Designing a minibinder against a barstar family protein

The target is a barstar family protein from a Geodermatophilaceae bacterium, possibly a single domain of it. Its site combines a strand edge with a helical surface where charged residues surround hydrophobic ones.

Target sequence: MSAWLGRPGLFHVGAAASVRALALESETSGSAVYLVSSVGSKQELLDTLAEQLHFPLWAARNWDAAADLLADLSWLPPGPVTLLWAEPEVLADADAAAHRMAVEVLTYAARVIRSRVLTVLLVHRGPH

Starting binder, 63 residues: QPPITPERARRLFRRIRRDDRNDLRRAAGGGPPAAEEAEEAAEEAIAEKEEAADQEYIGLNNQ

This is the structural model for those sequences.
């Protein structure tokens, strides 16, 4: 069961799962865990990714730099990485185009990175 | 998950570059040209089909 969190790619997790429980399970399986909280704009997402994943300070805050850096991650400690994105609906409601681009960039990075397993979990908000 | 094909990657980076150009246009008070809007709509439709084919839910399905 814990190995499913170590699969490369982007996956959707329903509201019944808690971000804290997913983070703990991932850490117990040997993965480093990074959290993107709910964000409401493209710029907030890019800034949060750079802050949480420790992008180089010189990195431009745009999709081109993000795609390149997410597919690299060589500056992070070795081993699997799990990125949890909580409540992606906040961005989808505020800026659907930015949400679509973010999903594509994260999917791309998780599938092309060769240095490690990158698992991205979109942890969905419940209907309430 | 299967690797990203070179064509899928090329489409993504065209969309990224378009988005960057549109950010500059919005800062200057303009909007995307109609030809670029048409290109984006066409590429987005392909990306939606690719995403649907890729989709995998863990635990619960909540689309």
């Amino acid at each position: 069961m814990s190995a499913w969190l170590g699969r490369p790619g982007l996956f959707h997790v329903g509201a019944a799962a808690s971000v804290r429980a997913l983070a703990l399970e991932s850490e117990t399986s040997g993965s480093a865990v990074y959290l993107v909280s709910s964000v409401g704009s493209k710029q907030e997402l890019l800034d949060t990714l750079a802050e949480q994943l420790h992008f180089p300070l010189w990195a431009a805050r745009n999709w081109d730099a993000a795609a390149d850096l997410l597919a690299d991650l060589s500056w992070l400690p070795p081993g699997p990485v799990t990125l949890l994105w909580a409540e992606p609906e906040v961005l989808a409601d505020a800026d659907a185009a930015a949400h679509r681009m973010a999903v594509e960039v994260l999917t791309y990075a998780a599938r092309v990175i060769r240095s490690r397993v990158l698992t991205v979990l979109l942890v969905h908000r419940g209907p309430h | 998950q299967p690797p990203i094909t070179p064509e899928r990657a090329r489409r993504l980076f065209r969309r990224i570059r378009r988005d960057d150009r549109n950010d500059l246009r919005r800062a200057a008070g303009g909007g995307p040209p109609a030809a670029e809007e048409a290109e984006e709509a066409a590429e987005e439709a392909i990306a939606e089909k690719e995403e649907a084919a890729d989709q995998e839910y863990i635990g619960l399905n909540n689309q």

The binder's first helix lies along target Trp63, Met101 and Tyr108, its second passes target Arg100 and Val103, and its tail pairs with the backbone of target His12. All structures and outcomes here are computed, with none measured in a laboratory. Each round makes replacements in the reference, the best binder so far, initially the starting design.

1. Is the variant with isoleucine 16 to glutamate and leucine 60 to arginine a stronger binder? Prediction: No, it is far weaker. In the first helix, Ile16 rests against target Trp63, Asp64 and Met101, while Leu60 in the tail has no steady partner. The variant cannot be placed reliably, perhaps because glutamate buries a charge beside target Asp64.

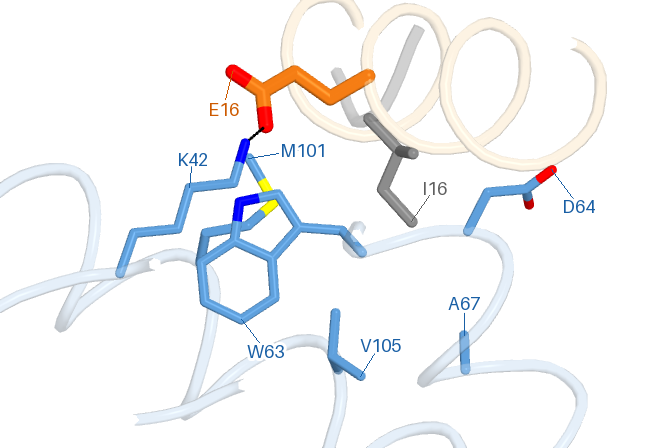
Isoleucine 16 to glutamate, with the old side chain gray, the new orange, and target residues including Trp63, Asp64 and Met101 blue. Throughout, dashed lines are the polar contacts of just the one model drawn; the discussion ignores those that don't recur across predictions.

2. Do phenylalanine 13 to methionine and aspartate 19 to glycine hurt binding? Prediction: Yes, badly. Phe13 touches target Ala67 and Tyr108, and Asp19 forms a salt bridge with target Lys42. No dependable pose remains. Losing the ring, losing the charge or loosening the first helix with glycine could each contribute.

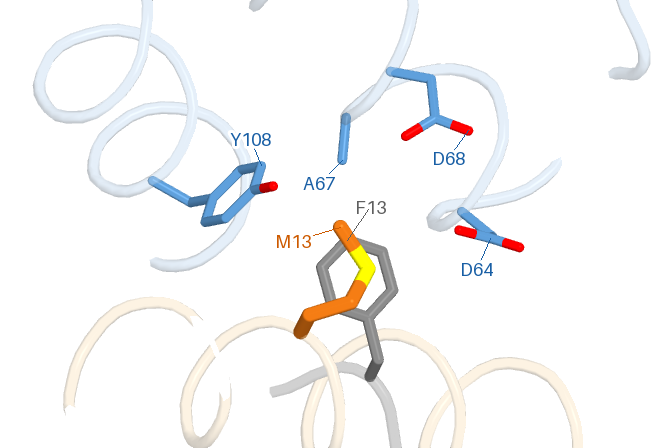
Phenylalanine 13 to methionine, near target Ala67 and Tyr108.

3. How does predicted affinity change with aspartate 20 to proline and asparagine 62 to glutamate? Prediction: It falls sharply. Binder Asp20 only grazes target Asn62, and the binder's own Asn62, in the tail, has no stable contact. The pose becomes uncertain, plausibly because proline disrupts the first helix.

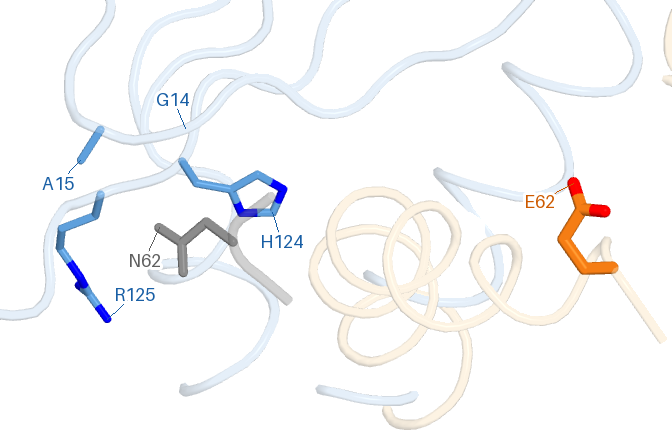
Asparagine 62 to glutamate, with the designs superimposed, near target His124 and Arg125.

4. Should I expect proline 3 to tyrosine and arginine 8 to leucine to boost binding? Prediction: No, expect a steep decline. Pro3, in the opening loop, brushes target Arg111, while Arg8, in the first helix, pairs with target Glu104. Leucine cannot keep that salt bridge, which may partly explain why no convincing complex emerges.

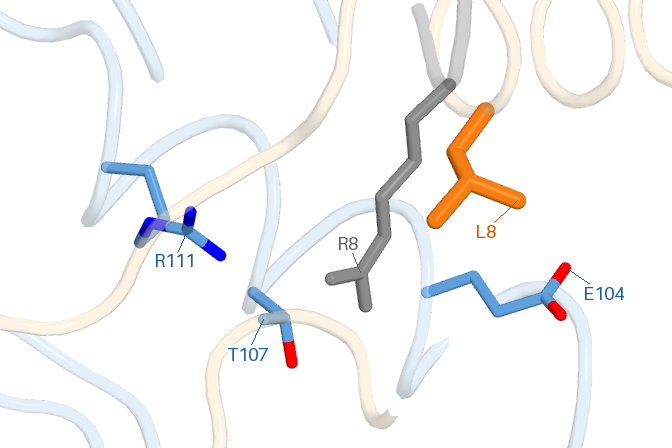
Arginine 8 to leucine, near target Glu104 and Arg111.

5. Is the glutamate 56 to valine variant a stronger binder? Prediction: No, it binds about as well. This tail position keeps touching target Phe11 but loses its salt bridge to target Arg7 and backbone hydrogen bond to target His12, suggesting that both are dispensable.

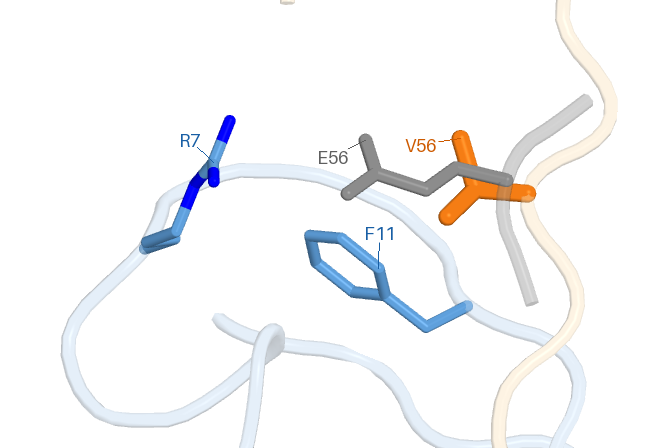
Glutamate 56 to valine, near target Arg7 and Phe11.

6. Do arginine 8 to threonine and glutamate 56 to tryptophan hurt binding? Prediction: Yes, they weaken it. The charges that pair with target Glu104 and Arg7 disappear, and the binder's placement is unclear. Threonine may suit the helix poorly, or tryptophan may be too bulky where valine is tolerated.

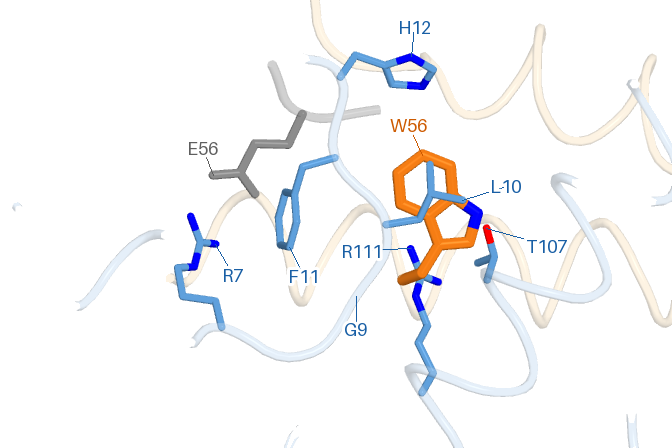
Glutamate 56 to tryptophan, with the designs superimposed, near target Arg7, Phe11 and His12.

7. What happens to predicted affinity with leucine 12 to alanine and leucine 60 to aspartate? Prediction: It drops greatly. From the first helix, Leu12 nestles among target Glu104, Val105 and Tyr108, whereas Leu60 lacks a lasting contact. No reliable pose results, and alanine probably leaves that hydrophobic space unfilled.

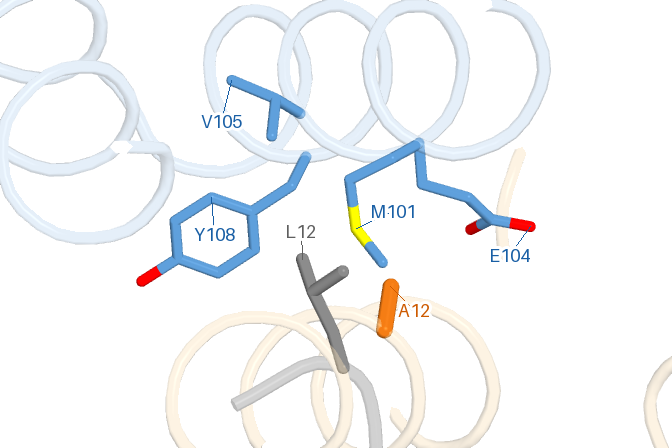
Leucine 12 to alanine, near target Val105 and Tyr108.

8. Should I expect isoleucine 58 to valine and asparagine 62 to histidine to boost binding? Prediction: No, expect little change. In the tail, the similarly branched valine preserves contact with target Trp4 and Phe11 and the backbone bond to target His12. Binder position 62 stays unengaged.

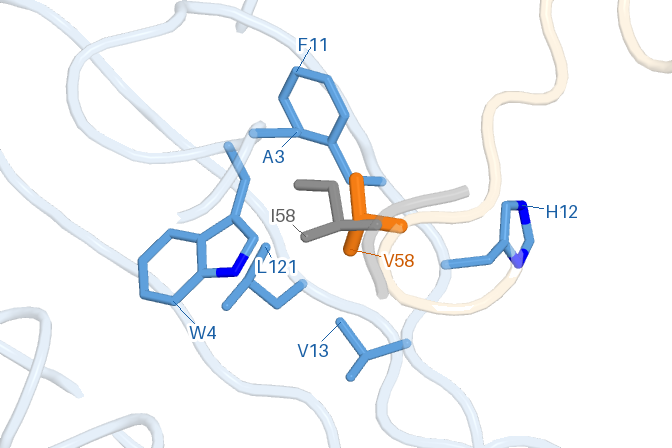
Isoleucine 58 to valine, near target Trp4, Phe11 and His12.

9. Is the variant with phenylalanine 13 to histidine and arginine 15 to methionine a stronger binder? Prediction: No, it is weaker. In the first helix, Phe13 meets target Ala67 and Tyr108, and Arg15 lies against target Met101. The new contacts are uncertain, but polar histidine may suit this patch less well.

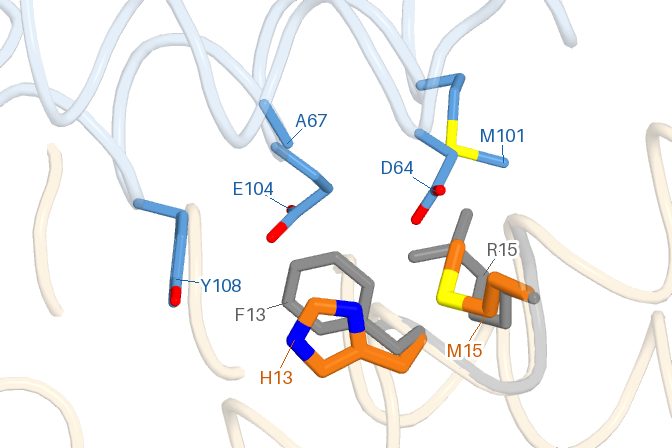
Phenylalanine 13 to histidine and arginine 15 to methionine, near target Met101 and Tyr108.

10. Do arginine 15 to tyrosine and asparagine 62 to leucine hurt binding? Prediction: Yes, severely. The variant has no trustworthy pose. Since binder Asn62 makes no steady contact, the likelier cause is a rigid ring replacing flexible Arg15 against target Met101.

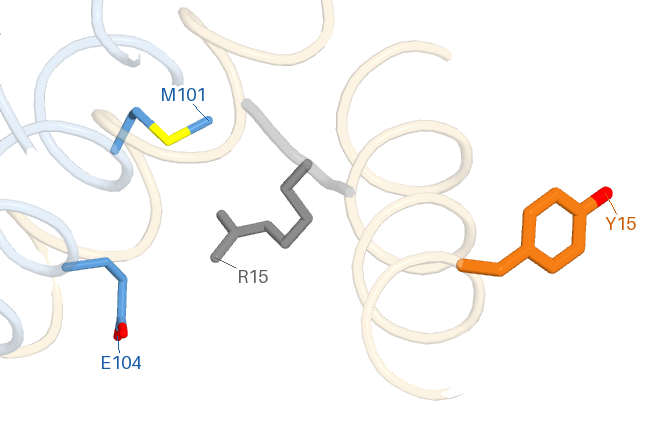
Arginine 15 to tyrosine, with the designs superimposed, near target Met101 and Glu104.

11. How does predicted affinity respond to arginine 8 to lysine and aspartate 23 to glutamine? Prediction: It falls. The original residues tie the first helix to target Glu104 and Lys42, respectively. Lysine has a shorter reach and glutamine has no charge, so either could account for the poorly defined complex.

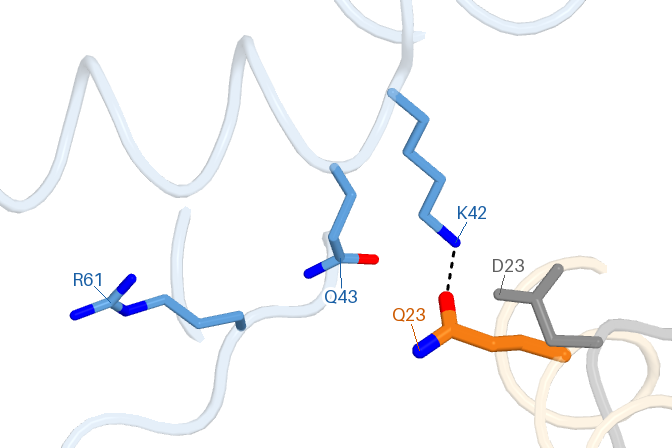
Aspartate 23 to glutamine, near target Lys42.

12. Should I expect glutamine 1 to leucine to boost binding? Prediction: No, expect about the same. At the binder's tip, leucine still touches target Arg111 but gives up the hydrogen bond to it and contact with target Gly9 and Phe11. Elsewhere, new hydrogen bonds may offset lost salt bridges.

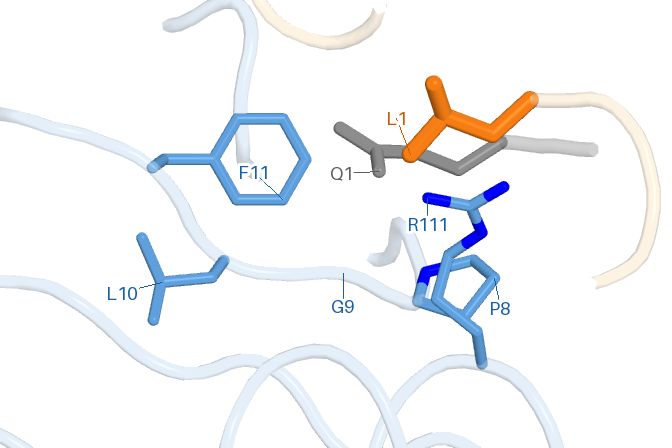
Glutamine 1 to leucine, near target Gly9, Phe11 and Arg111.

13. Is the variant with arginine 15 to tyrosine and glutamate 44 to lysine a stronger binder? Prediction: No, it is much weaker. Tyrosine again replaces the residue against target Met101, and the second helix loses the acid that pairs with target Arg100. The pose is unresolved, and lysine may add repulsion.

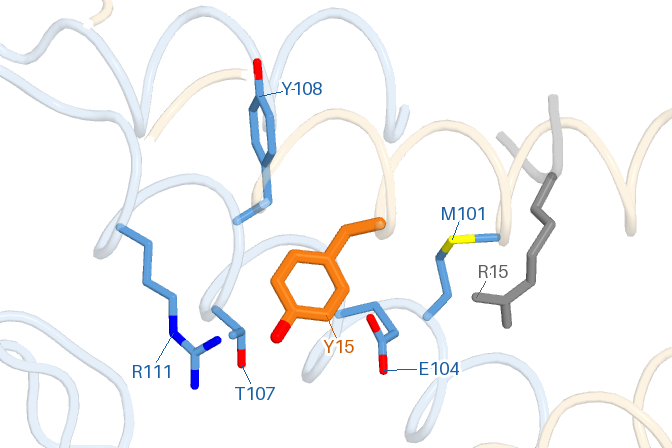
Arginine 15 to tyrosine, with the designs superimposed, near target Met101, Glu104 and Tyr108.

14. Do alanine 9 to isoleucine and glutamate 51 to tyrosine hurt binding? Prediction: No, they help. In the first helix, Ile9 presses against target Tyr108, which alanine scarcely reaches. In the second, Tyr51 keeps contact with target Val103, adds target Arg100 and hydrogen bonds to target His99. Fuller packing at either position could explain the gain, and this variant becomes the reference.

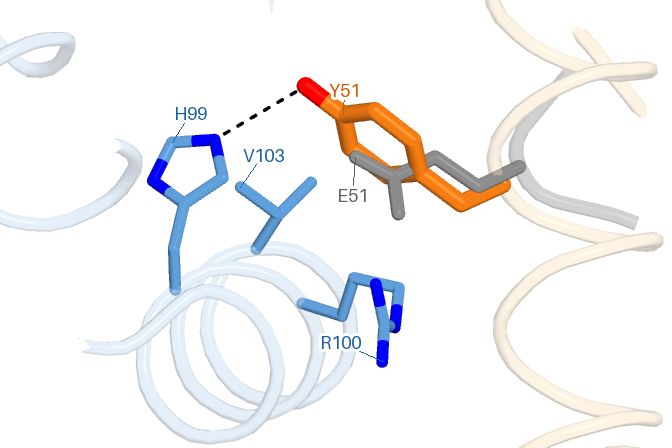
Glutamate 51 to tyrosine, with the designs superimposed, near target His99, Arg100 and Val103.

15. How does predicted affinity change with isoleucine 16 to methionine and alanine 47 to valine? Prediction: It rises. Met16 retains target Trp63 and Met101 and reaches target Ala67 and Val105, suggesting that a flexible hydrophobic chain fits well. Position 47, in the second helix, remains marginal. Binder Arg17 and Asp20 gain salt bridges to target Asp64 and Lys42. Neither replacement is tested alone, and both enter the reference.

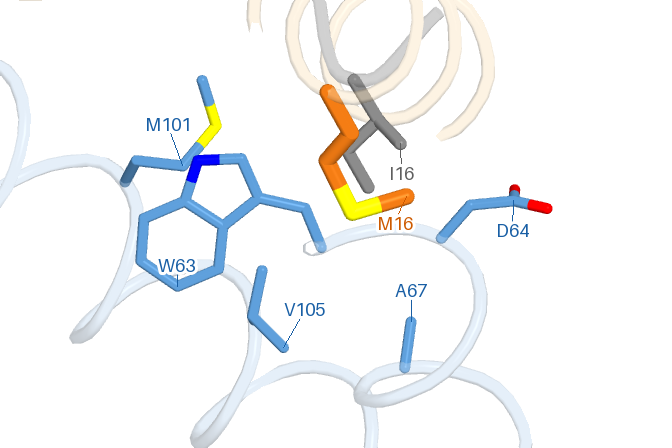
Isoleucine 16 to methionine, near target Trp63, Ala67 and Val105.

16. Should I expect aspartate 20 to asparagine to boost binding? Prediction: No, expect no real change. Asp20 pairs with target Lys42 and bonds to the backbone of target Trp63 and Asp64. In a shifted pose, asparagine instead hydrogen bonds to target Asn62, which may compensate. The reference keeps aspartate.

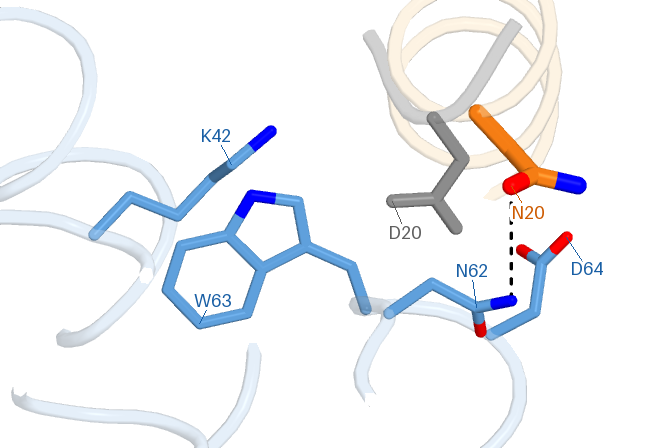
Aspartate 20 to asparagine, near target Lys42 and Asn62.

17. Is the leucine 12 to lysine variant a stronger binder? Prediction: No, it is far weaker. Leucine's fit against target Glu104, Val105 and Tyr108 gives way to an uncertain pose. Together with round 7, this suggests a need for hydrophobic bulk, despite the neighboring acid.

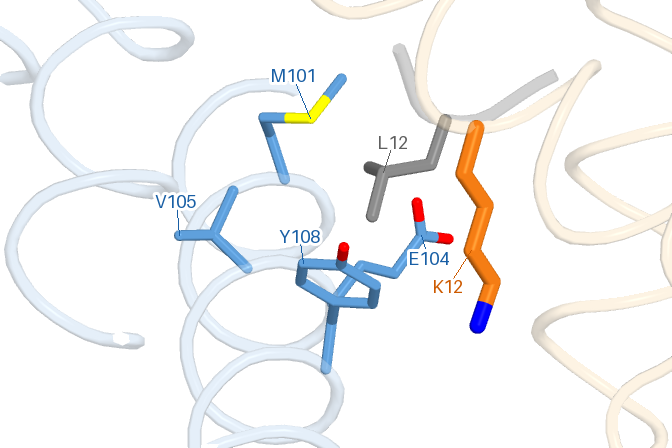
Leucine 12 to lysine, near target Glu104, Val105 and Tyr108.

18. Does isoleucine 58 to threonine hurt binding? Prediction: No, it is essentially unchanged. In this reference Ile58 leans on target His12, which the smaller threonine only skims. As with valine, the side chain seems to matter little, and isoleucine stays.

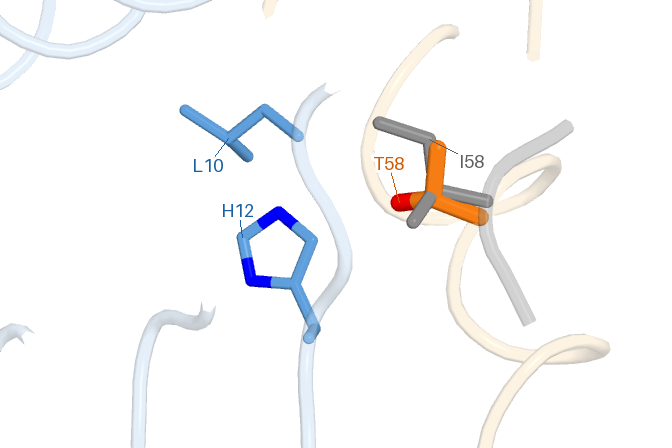
Isoleucine 58 to threonine, near target Leu10 and His12.

19. What happens to predicted affinity with tyrosine 51 to glutamine? Prediction: It rises. Glutamine stays against target Arg100 and Val103 but trades the hydrogen bond to target His99 for one to the backbone of target Arg100. The pose shifts, bringing binder Ile4 against target Tyr108 and binder Val47 against target Arg100. The slimmer side chain may let the helices settle better, and it joins the reference.

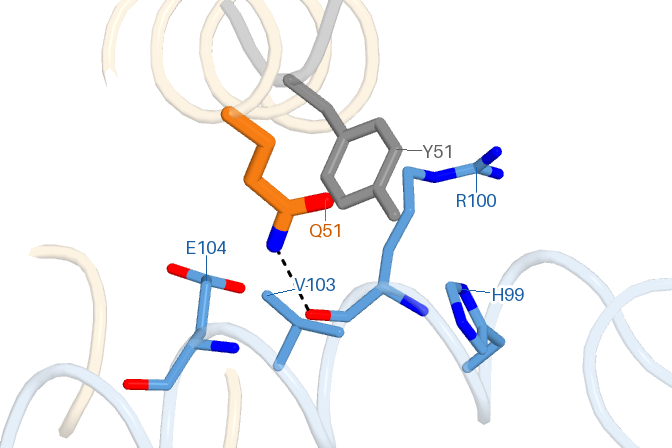
Tyrosine 51 to glutamine, near target His99, Arg100 and Val103.

The best design carries Ile9, Met16, Val47 and Gln51. It is predicted to bind far better than the start, with a confidently modelled interface.

Final sequence: QPPITPERIRRLFRRMRRDDRNDLRRAAGGGPPAAEEAEEAAEEAIVEKEQAADQEYIGLNNQ

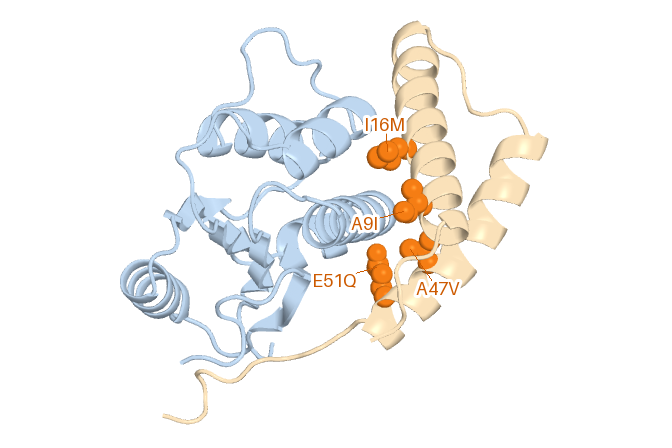
The whole final complex, with the target pale blue, the binder pale orange and side chains that differ from the start as orange spheres.

The predictions favor a first helix with a hydrophobic face toward target Trp63, Val105 and Tyr108. Binder Leu12 has the clearest support, while the evidence for Ile9, aromatic Phe13 and flexible Met16 comes from paired replacements. Complementary charges border this face: binder Asp19, Asp20 and Asp23 meet target Lys42, and binder Arg15 and Arg17 meet target Glu104 and Asp64.

On the second helix, the favored design sets Glu44, Val47 and Glu48 against target Arg100, and glutamine is preferred to tyrosine at 51. The tail follows the strand at target His12 and tolerates valine at 56 and valine or threonine at 58. The predictions argue against lysine at binder position 12 and, less certainly because the replacements come in pairs, against alanine at 12, glutamate at 16, tyrosine at 15, lysine at 44, replacing Arg8 or Phe13, and putting glycine or proline within the first helix.